How can a small protein grip a surface that is greasy in some places and highly charged in others? This site on endoribonuclease YbeY from Desulfitibacter sets aromatic and aliphatic side chains alongside an acidic loop and a cluster of histidines. Covering nonpolar groups generally pays, but any polar group that loses its water needs a new partner.

Target sequence: MEAYVNNQQDKITVEQSLIIVLEDVIKFVLNKETIKDYEIGVTLVDDTYIQELNSKYRGKEMPTDVLSFPLTDEDELDGDTFVVGDVVISLETAERQSSEYGHSLLRETVYLLIHGIYHILGYTHDDVEKKKAMRAKEEDILKHFNVLR

Starting minibinder, 88 residues: MDIDDMLFLLDFFVRPSPTFRKRREEMLKRLEQAENPEEIIAVLKEFRKKNKENHRGLKRLIKLAKGKFRVYSSDDDDDDDRRRRRRR

Structure prediction before any mutation:
Amino acid sequence: MEAYVNNQQDKITVEQSLIIVLEDVIKFVLNKETIKDYEIGVTLVDDTYIQELNSKYRGKEMPTDVLSFPLTDEDELDGDTFVVGDVVISLETAERQSSEYGHSLLRETVYLLIHGIYHILGYTHDDVEKKKAMRAKEEDILKHFNVLR
Amino acid sequence: MDIDDMLFLLDFFVRPSPTFRKRREEMLKRLEQAENPEEIIAVLKEFRKKNKENHRGLKRLIKLAKGKFRVYSSDDDDDDDRRRRRRR
């Protein structure tokens, strides 16, 4: 039951209220998926840092909005705690995308976090049924936190 | 195994703290002296046992040293259509 949201950038102002909402979202999502004893990290970065990760590990020398680093490999057990992994979000990209989509930075950041978590948990675009389930879960969580509108 | 990759990820995923700074410096010196993945894994496992605040970051580095590193991006799936269908 350890969710850590860490701000590692200074390009976008981060209010403590954003950190609190992201922590609450993590708890809600993982509880919804029946994961009660967990470790997860969320790191808020700028375009420069996420580009370095994207280049090193995906071979794409450009920013992206979210990177997910799963630690849920079935070959490795770590005691009683479900170690979910890390979600890395560029707040610069999130802000640009929120402006493009016509909603708040908060809503975009929450969406990217939810999306990143479900990718770690094994929801993929290869499976039409999993895509549909993932979208439904994402929309339900966004509605719960009143970030749709 | 690329030590520069581990140093980059260590700086990113392993949180600085006053109590960890000396251990972090010691860990880095031993990683730089390591000549093979088995030695790297042994160092990382030792420091993971001694450092609860950086357990995830060190586990990430161990996974990298074992060649089991995975990463996903929104760019890797066909979710562009779903993102466009989000309310505005």

Every structure and every effect on binding described here is a computer prediction, and none is a measurement. Each candidate is made from, and compared with, the best design so far, called the reference.

## Candidate 1

Problem: What does R85I do by placing a branched hydrocarbon in the binder's arginine-rich sixth helix?

Solution: It ranks about level with the starting design, which remains the reference. Binder Arg85 has no steady partner, whereas Ile85 rests against target Tyr111, Arg135 and Glu139 and makes a backbone hydrogen bond to target Arg107. These added contacts bring no clear predicted gain.

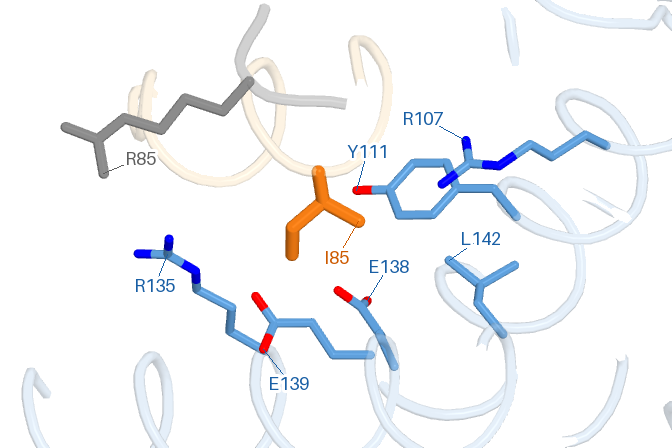
R85I near target Arg107, Tyr111, Arg135 and Glu139, with the old binder laid onto the new pose, the old side chain gray, the new one orange and target residues blue. Here and below, any dashes link polar atoms that lie close in one sampled model; a bond that most other predictions lack is treated as absent in the text.

## Candidate 2

Problem: R60H exchanges a long cation in the fourth helix for a compact ring. How does the design fare?

Solution: It is a far better predicted binder and becomes the reference. Binder Arg60 lies against target Phe69 and Leu71, with a hydrogen bond to the former's backbone and a salt bridge to target Asp86. His60 keeps both nonpolar contacts and hydrogen-bonds to that aspartate instead. Histidine may satisfy the acid without the cost of holding a charge among greasy neighbors. Binder Lys66 also gains a salt bridge to target Glu74.

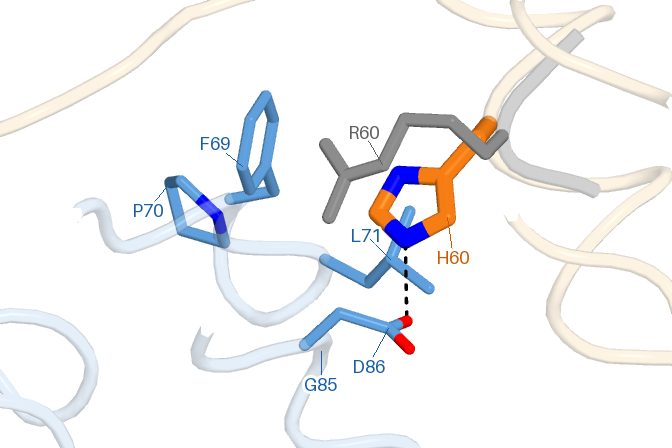
R60H beside target Phe69, Leu71 and Asp86.

## Candidate 3

Problem: D5E+F8L+D77A alters two side chains in the first helix and removes an acid from the fifth. What follows?

Solution: The combination is predicted to be tolerated, and the reference stands. Binder Glu5 touches target Lys56 and Tyr57 but lacks the salt bridge Asp5 makes to that lysine. Binder Leu8 covers target Glu52, Leu53, Lys56 and Tyr57, as Phe8 does. Binder Ala77 gives up hydrogen bonds to target His115, His119 and His125, so these seem dispensable, unless the other substitutions compensate.

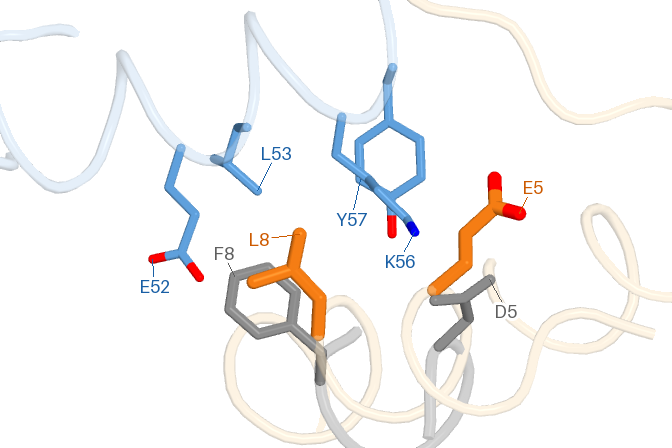
F8L and D5E against target Glu52, Leu53, Lys56 and Tyr57.

## Candidate 4

Problem: Does neutralizing the binder's terminal side chain with R88Q matter?

Solution: The substitution is computed to be neutral and is not kept. Binder Arg88 only grazes target Tyr101 and His103, and Gln88 is similarly loose near target His103, Arg107 and Leu142, so there is probably little to gain or lose.

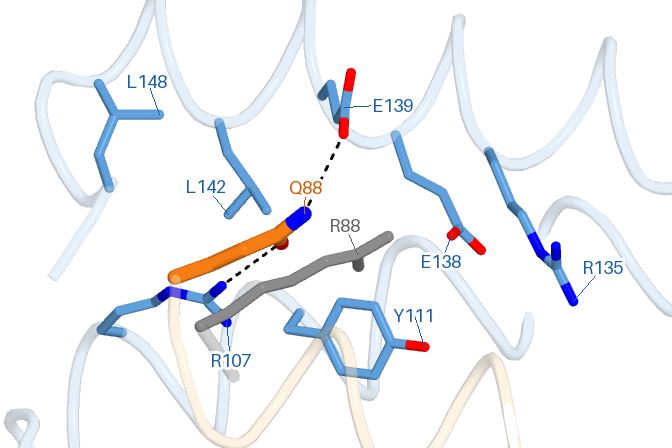
R88Q with target Arg107, Tyr111 and Leu142.

## Candidate 5

Problem: What happens when F12A cuts an aromatic side chain in the first helix down to a methyl group?

Solution: The substitution is predicted to be advantageous and joins R60H in the reference. Binder Phe12 contacts target Thr43, Val45, Tyr49, Leu53 and Val88. Ala12 still meets Tyr49 and Leu53, and its backbone now hydrogen-bonds to Thr43 and Tyr49. Nearby, binder Phe8 reaches target Tyr49, and binder Asp11 gains a backbone hydrogen bond to target Gln8. Removing the ring plausibly lets the helix settle closer.

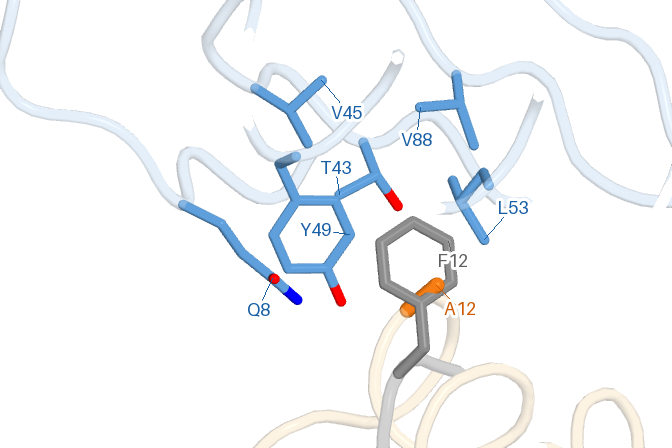
F12A among target Gln8, Thr43, Tyr49 and Leu53.

## Candidate 6

Problem: R86Y puts an aromatic ring in the sixth helix. How does it compare?

Solution: It ranks about the same and is set aside. Binder Arg86 pairs with target Glu100 and leans on target Tyr101, while Tyr86 merely brushes target Tyr101 and His103. The lost salt bridge appears to be worth little.

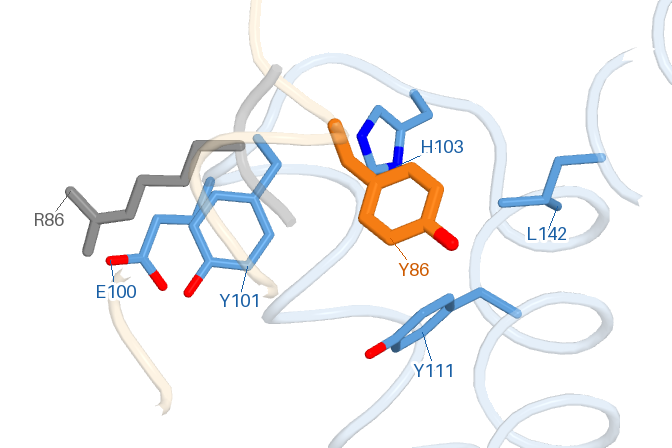
R86Y near target Glu100, Tyr101 and His103.

## Candidate 7

Problem: D5E+R15A+R56L lengthens an acid and replaces arginines in a loop and the fourth helix with nonpolar residues. What is the effect?

Solution: The set is predicted to be severely damaging and is dropped. Binder Glu5 loses the salt bridge to target Lys56, and binder Ala15 loses the hydrogen bond and packing with target Tyr4. Binder Leu56 still touches target Ile40 and Leu71 but, unlike Arg56, cannot pair with target Asp86. The lost polar contacts are a likely cause, though the blame cannot be divided, and D5E also appears in a tolerated combination.

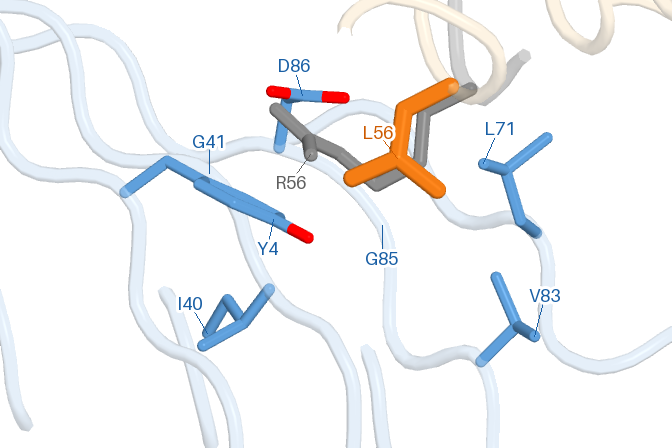
R56L with target Tyr4, Ile40, Leu71 and Asp86.

## Candidate 8

Problem: What comes of K63A+F69V+R86V, which shrinks side chains in the fourth helix, the following loop and the sixth helix?

Solution: The candidate ranks worse, so the reference stays. Binder Lys63 bonds to the backbone of target Pro70 and pairs with target Asp73, and alanine does neither. Binder Val69 still meets target Tyr57 and Phe69 with a smaller surface, while binder Val86 loses the bridge to target Glu100. Since R86Y loses that bridge harmlessly, suspicion falls on the other two substitutions.

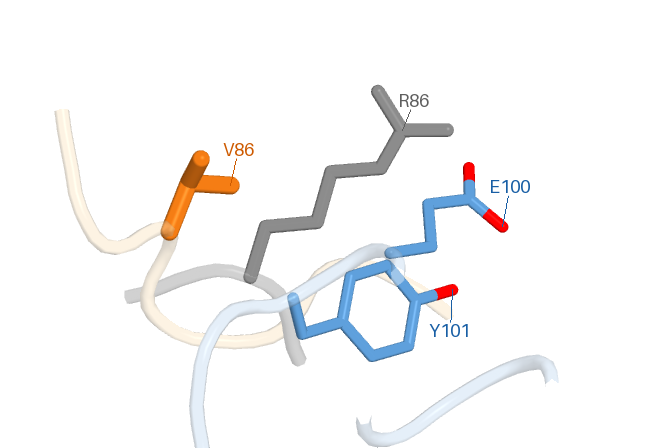
R86V beside target Glu100 and Tyr101.

## Candidate 9

Problem: H55F swaps a polar ring for a nonpolar one in the fourth helix. Which way does the prediction go?

Solution: The substitution is computed to be unfavorable and is discarded. Binder His55 sits against target Glu39 and Val83 and hydrogen-bonds to the glutamate. Phe55 hardly reaches either, suggesting that the hydrogen bond helps seat the ring.

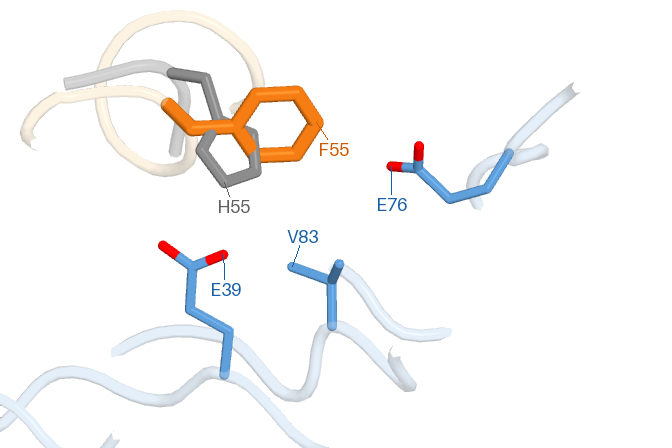
H55F near target Glu39, Glu76 and Val83.

## Candidate 10

Problem: How does R87H, another exchange of arginine for histidine, work out in the sixth helix?

Solution: It ranks alongside the reference and is not adopted. Neither side chain holds a steady contact with the target, which probably explains the indifference.

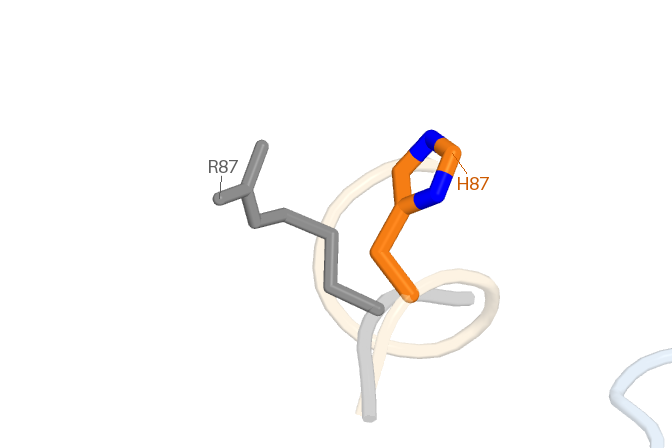
R87H, with no target residue close enough to be drawn.

## Candidate 11

Problem: D76T takes a negative charge off the fifth helix. What results?

Solution: The change is predicted to be tolerated, without displacing the reference. Binder Asp76 pairs with target Arg58, whereas Thr76 has no lasting partner, and binder Asp77 loses its hydrogen bond to target His119. A new salt bridge between binder Asp75 and target Lys60 may offset these losses.

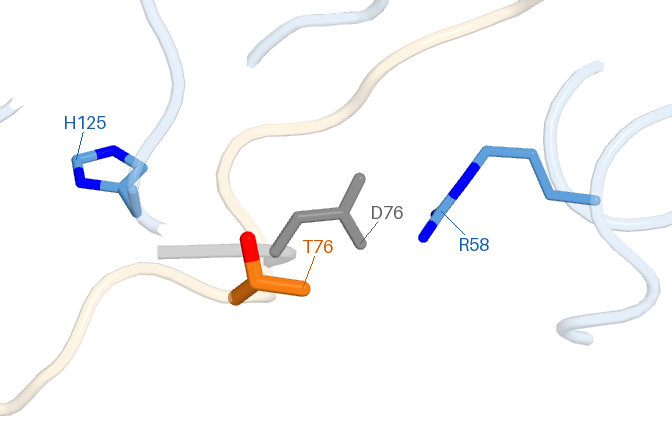
D76T with target Arg58 and His125.

## Candidate 12

Problem: What does a small amide do in the sixth helix, as in R85N?

Solution: It is computed to make little difference and is left behind. In this reference, binder Arg85 pairs with target Asp65 and touches target Tyr101 and Tyr111. Asn85 lies against target Tyr111 and Arg135 and hydrogen-bonds to target Glu138. With isoleucine also tolerated, the position seems undemanding.

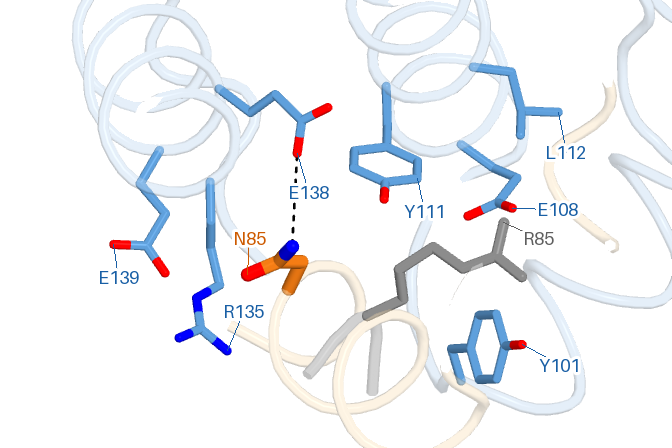
R85N among target Tyr101, Tyr111, Arg135 and Glu138.

## Candidate 13

Problem: R70K changes the kind of cation just before the binder's strand. Does the prediction move?

Solution: The candidate ranks about equal, and the reference holds. Binder Lys70, like Arg70, rests on target Pro70 and pairs with target Asp73, so either cation appears to serve.

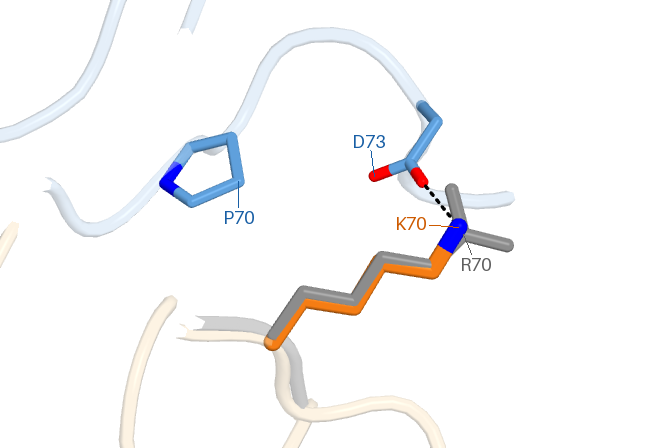
R70K beside target Pro70 and Asp73.

## Candidate 14

Problem: R56T+K68R+R70V removes two positive charges and reshapes a third across the fourth helix and following loop. How does it do?

Solution: It is a poorer predicted binder and is rejected. Binder Thr56 replaces the salt bridge to target Asp86 with a hydrogen bond and no longer reaches target Ile40 or Val83. Binder Arg68 loses the lysine's bridge to target Glu74, and binder Val70 keeps target Pro70 but loses Asp73. Weaker pairing with the target's acids is a reasonable explanation, though no substitution is isolated.

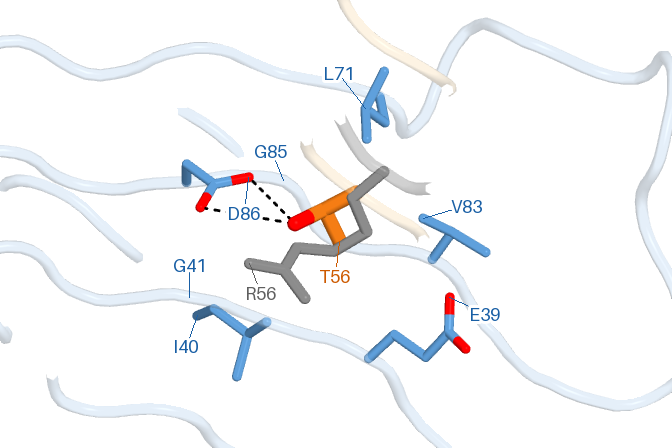
R56T with target Glu39, Ile40, Leu71, Val83 and Asp86.

## Candidate 15

Problem: What does R86K achieve by substituting lysine in the sixth helix?

Solution: The swap is computed to be neutral and is not retained. Binder Lys86 reproduces arginine's salt bridge to target Glu100 and its contact with target Tyr101.

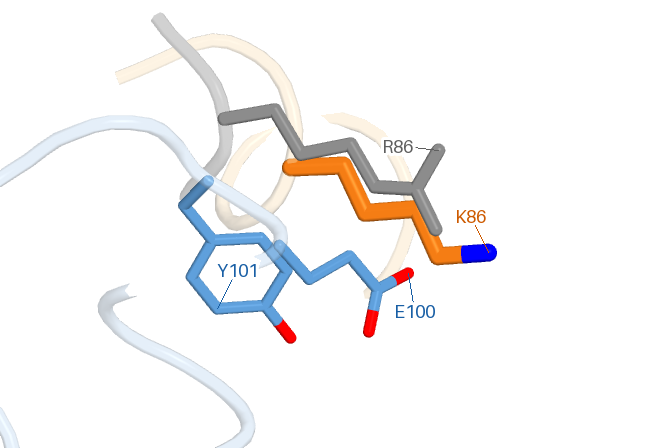
R86K next to target Glu100 and Tyr101.

## Candidate 16

Problem: K59R+S74K+D78M exchanges cations in the fourth helix, while adding a base and removing an acid in the fifth. What is the net effect?

Solution: The trio is computed to be favorable and enters the reference. Binder Lys59 touches only target Leu71, but Arg59 adds salt bridges to target Glu74 and Asp78 and a hydrogen bond to the backbone of target Glu76. Binder Lys74 turns serine's hydrogen bond with target Asp65 into a salt bridge and lies along target Tyr111, Leu112 and His115. Binder Met78 gives up a bridge to target Lys131.

Elsewhere, binder Lys45 and Arg48 now pair with target Glu76, and binder Lys66 with target Asp75. Better charge matching probably helps, but the credit belongs to the whole set.

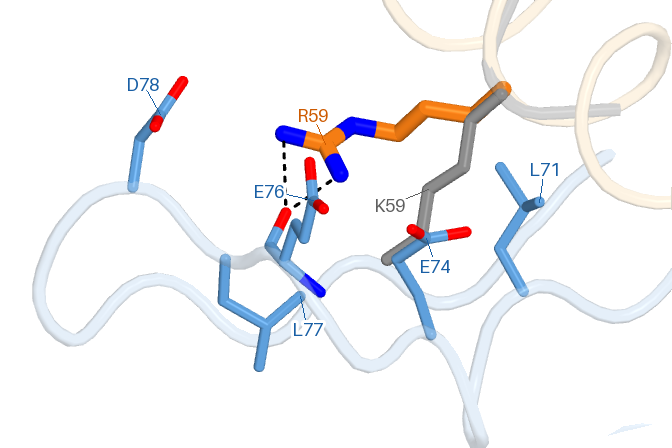
K59R by target Leu71, Glu74, Glu76 and Asp78.

## Candidate 17

Problem: How does R86Y behave in the sixth helix of this updated reference?

Solution: It is again predicted to be tolerated and is not kept. Binder Arg86 now lacks a steady partner, while Tyr86 nestles against target Tyr111 and Leu142. As at binder position 85, extra packing yields no clear benefit.

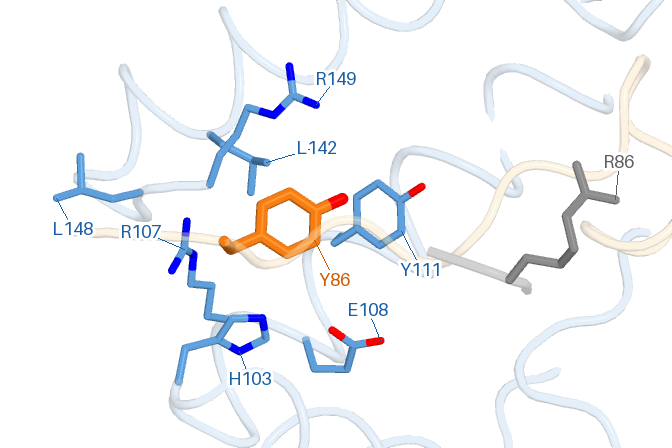
R86Y near target Tyr111 and Leu142, with the old binder laid onto the new pose.

## Candidate 18

Problem: V14A+K63R+L64I trims a loop residue and makes two conservative changes in the fourth helix. Where does it land?

Solution: It ranks much the same, leaving the reference in place. Binder Ala14, like valine, only skims the target near its Asn6. Binder Arg63 keeps the bridge to target Asp73 but loses the bond to the backbone of target Pro70, and binder Ile64 preserves leucine's contact with target Tyr57. Set beside the candidate containing K63A, this hints that the salt bridge matters more than the backbone bond.

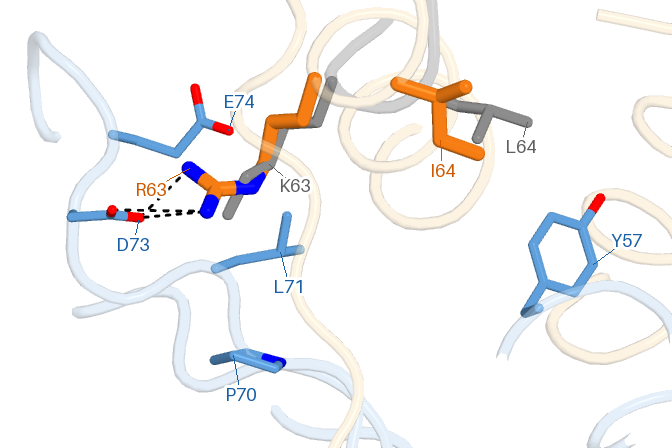
K63R and L64I with target Tyr57, Pro70 and Asp73.

## What this target wants

The best design carries F12A+K59R+R60H+S74K+D78M. It is a far better predicted binder than the starting design, and its interface is modelled with confidence.

Final sequence: MDIDDMLFLLDAFVRPSPTFRKRREEMLKRLEQAENPEEIIAVLKEFRKKNKENHRGLRHLIKLAKGKFRVYSKDDDMDDDRRRRRRR

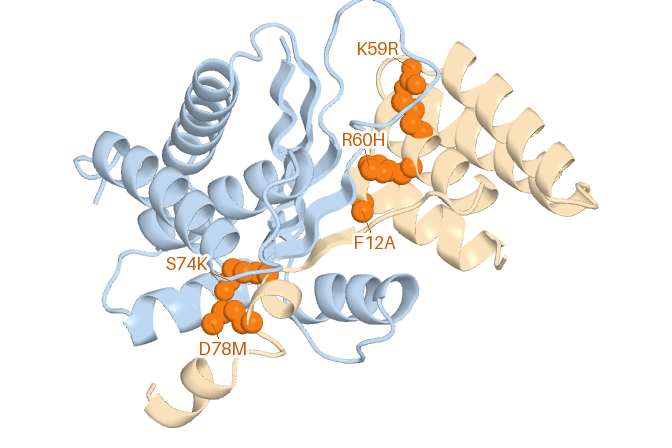
The whole final complex, with the target pale blue, the binder pale orange and side chains that differ from the start as orange spheres.

The predictions favor a fourth helix that combines packing with polar partners for the target's acids. The clearest preferences are histidine over arginine at binder position 60, facing target Phe69, Leu71 and Asp86, and histidine over phenylalanine at 55, facing target Glu39. Grouped substitutions also support long cations: binder Arg56 for target Asp86, binder Arg59 and Lys63 for the acidic loop, and binder Lys74 for target Asp65.

In the first helix, the predictions favor a small residue at binder position 12, with binder Phe8 and Leu9 covering the target helix from Tyr49 to Tyr57. Binder Phe69, Val71 and Tyr72 supply further modelled packing, and the last pairs its backbone with target Ser68, although the two strand residues are never varied.

The predictions argue against a bulky ring at binder position 12, a nonpolar ring at 55, and combinations that strip cations from 15, 56 or 63. The substitutions tried alone at binder positions 85 to 88 offer no clear predicted gain, even when they add contacts.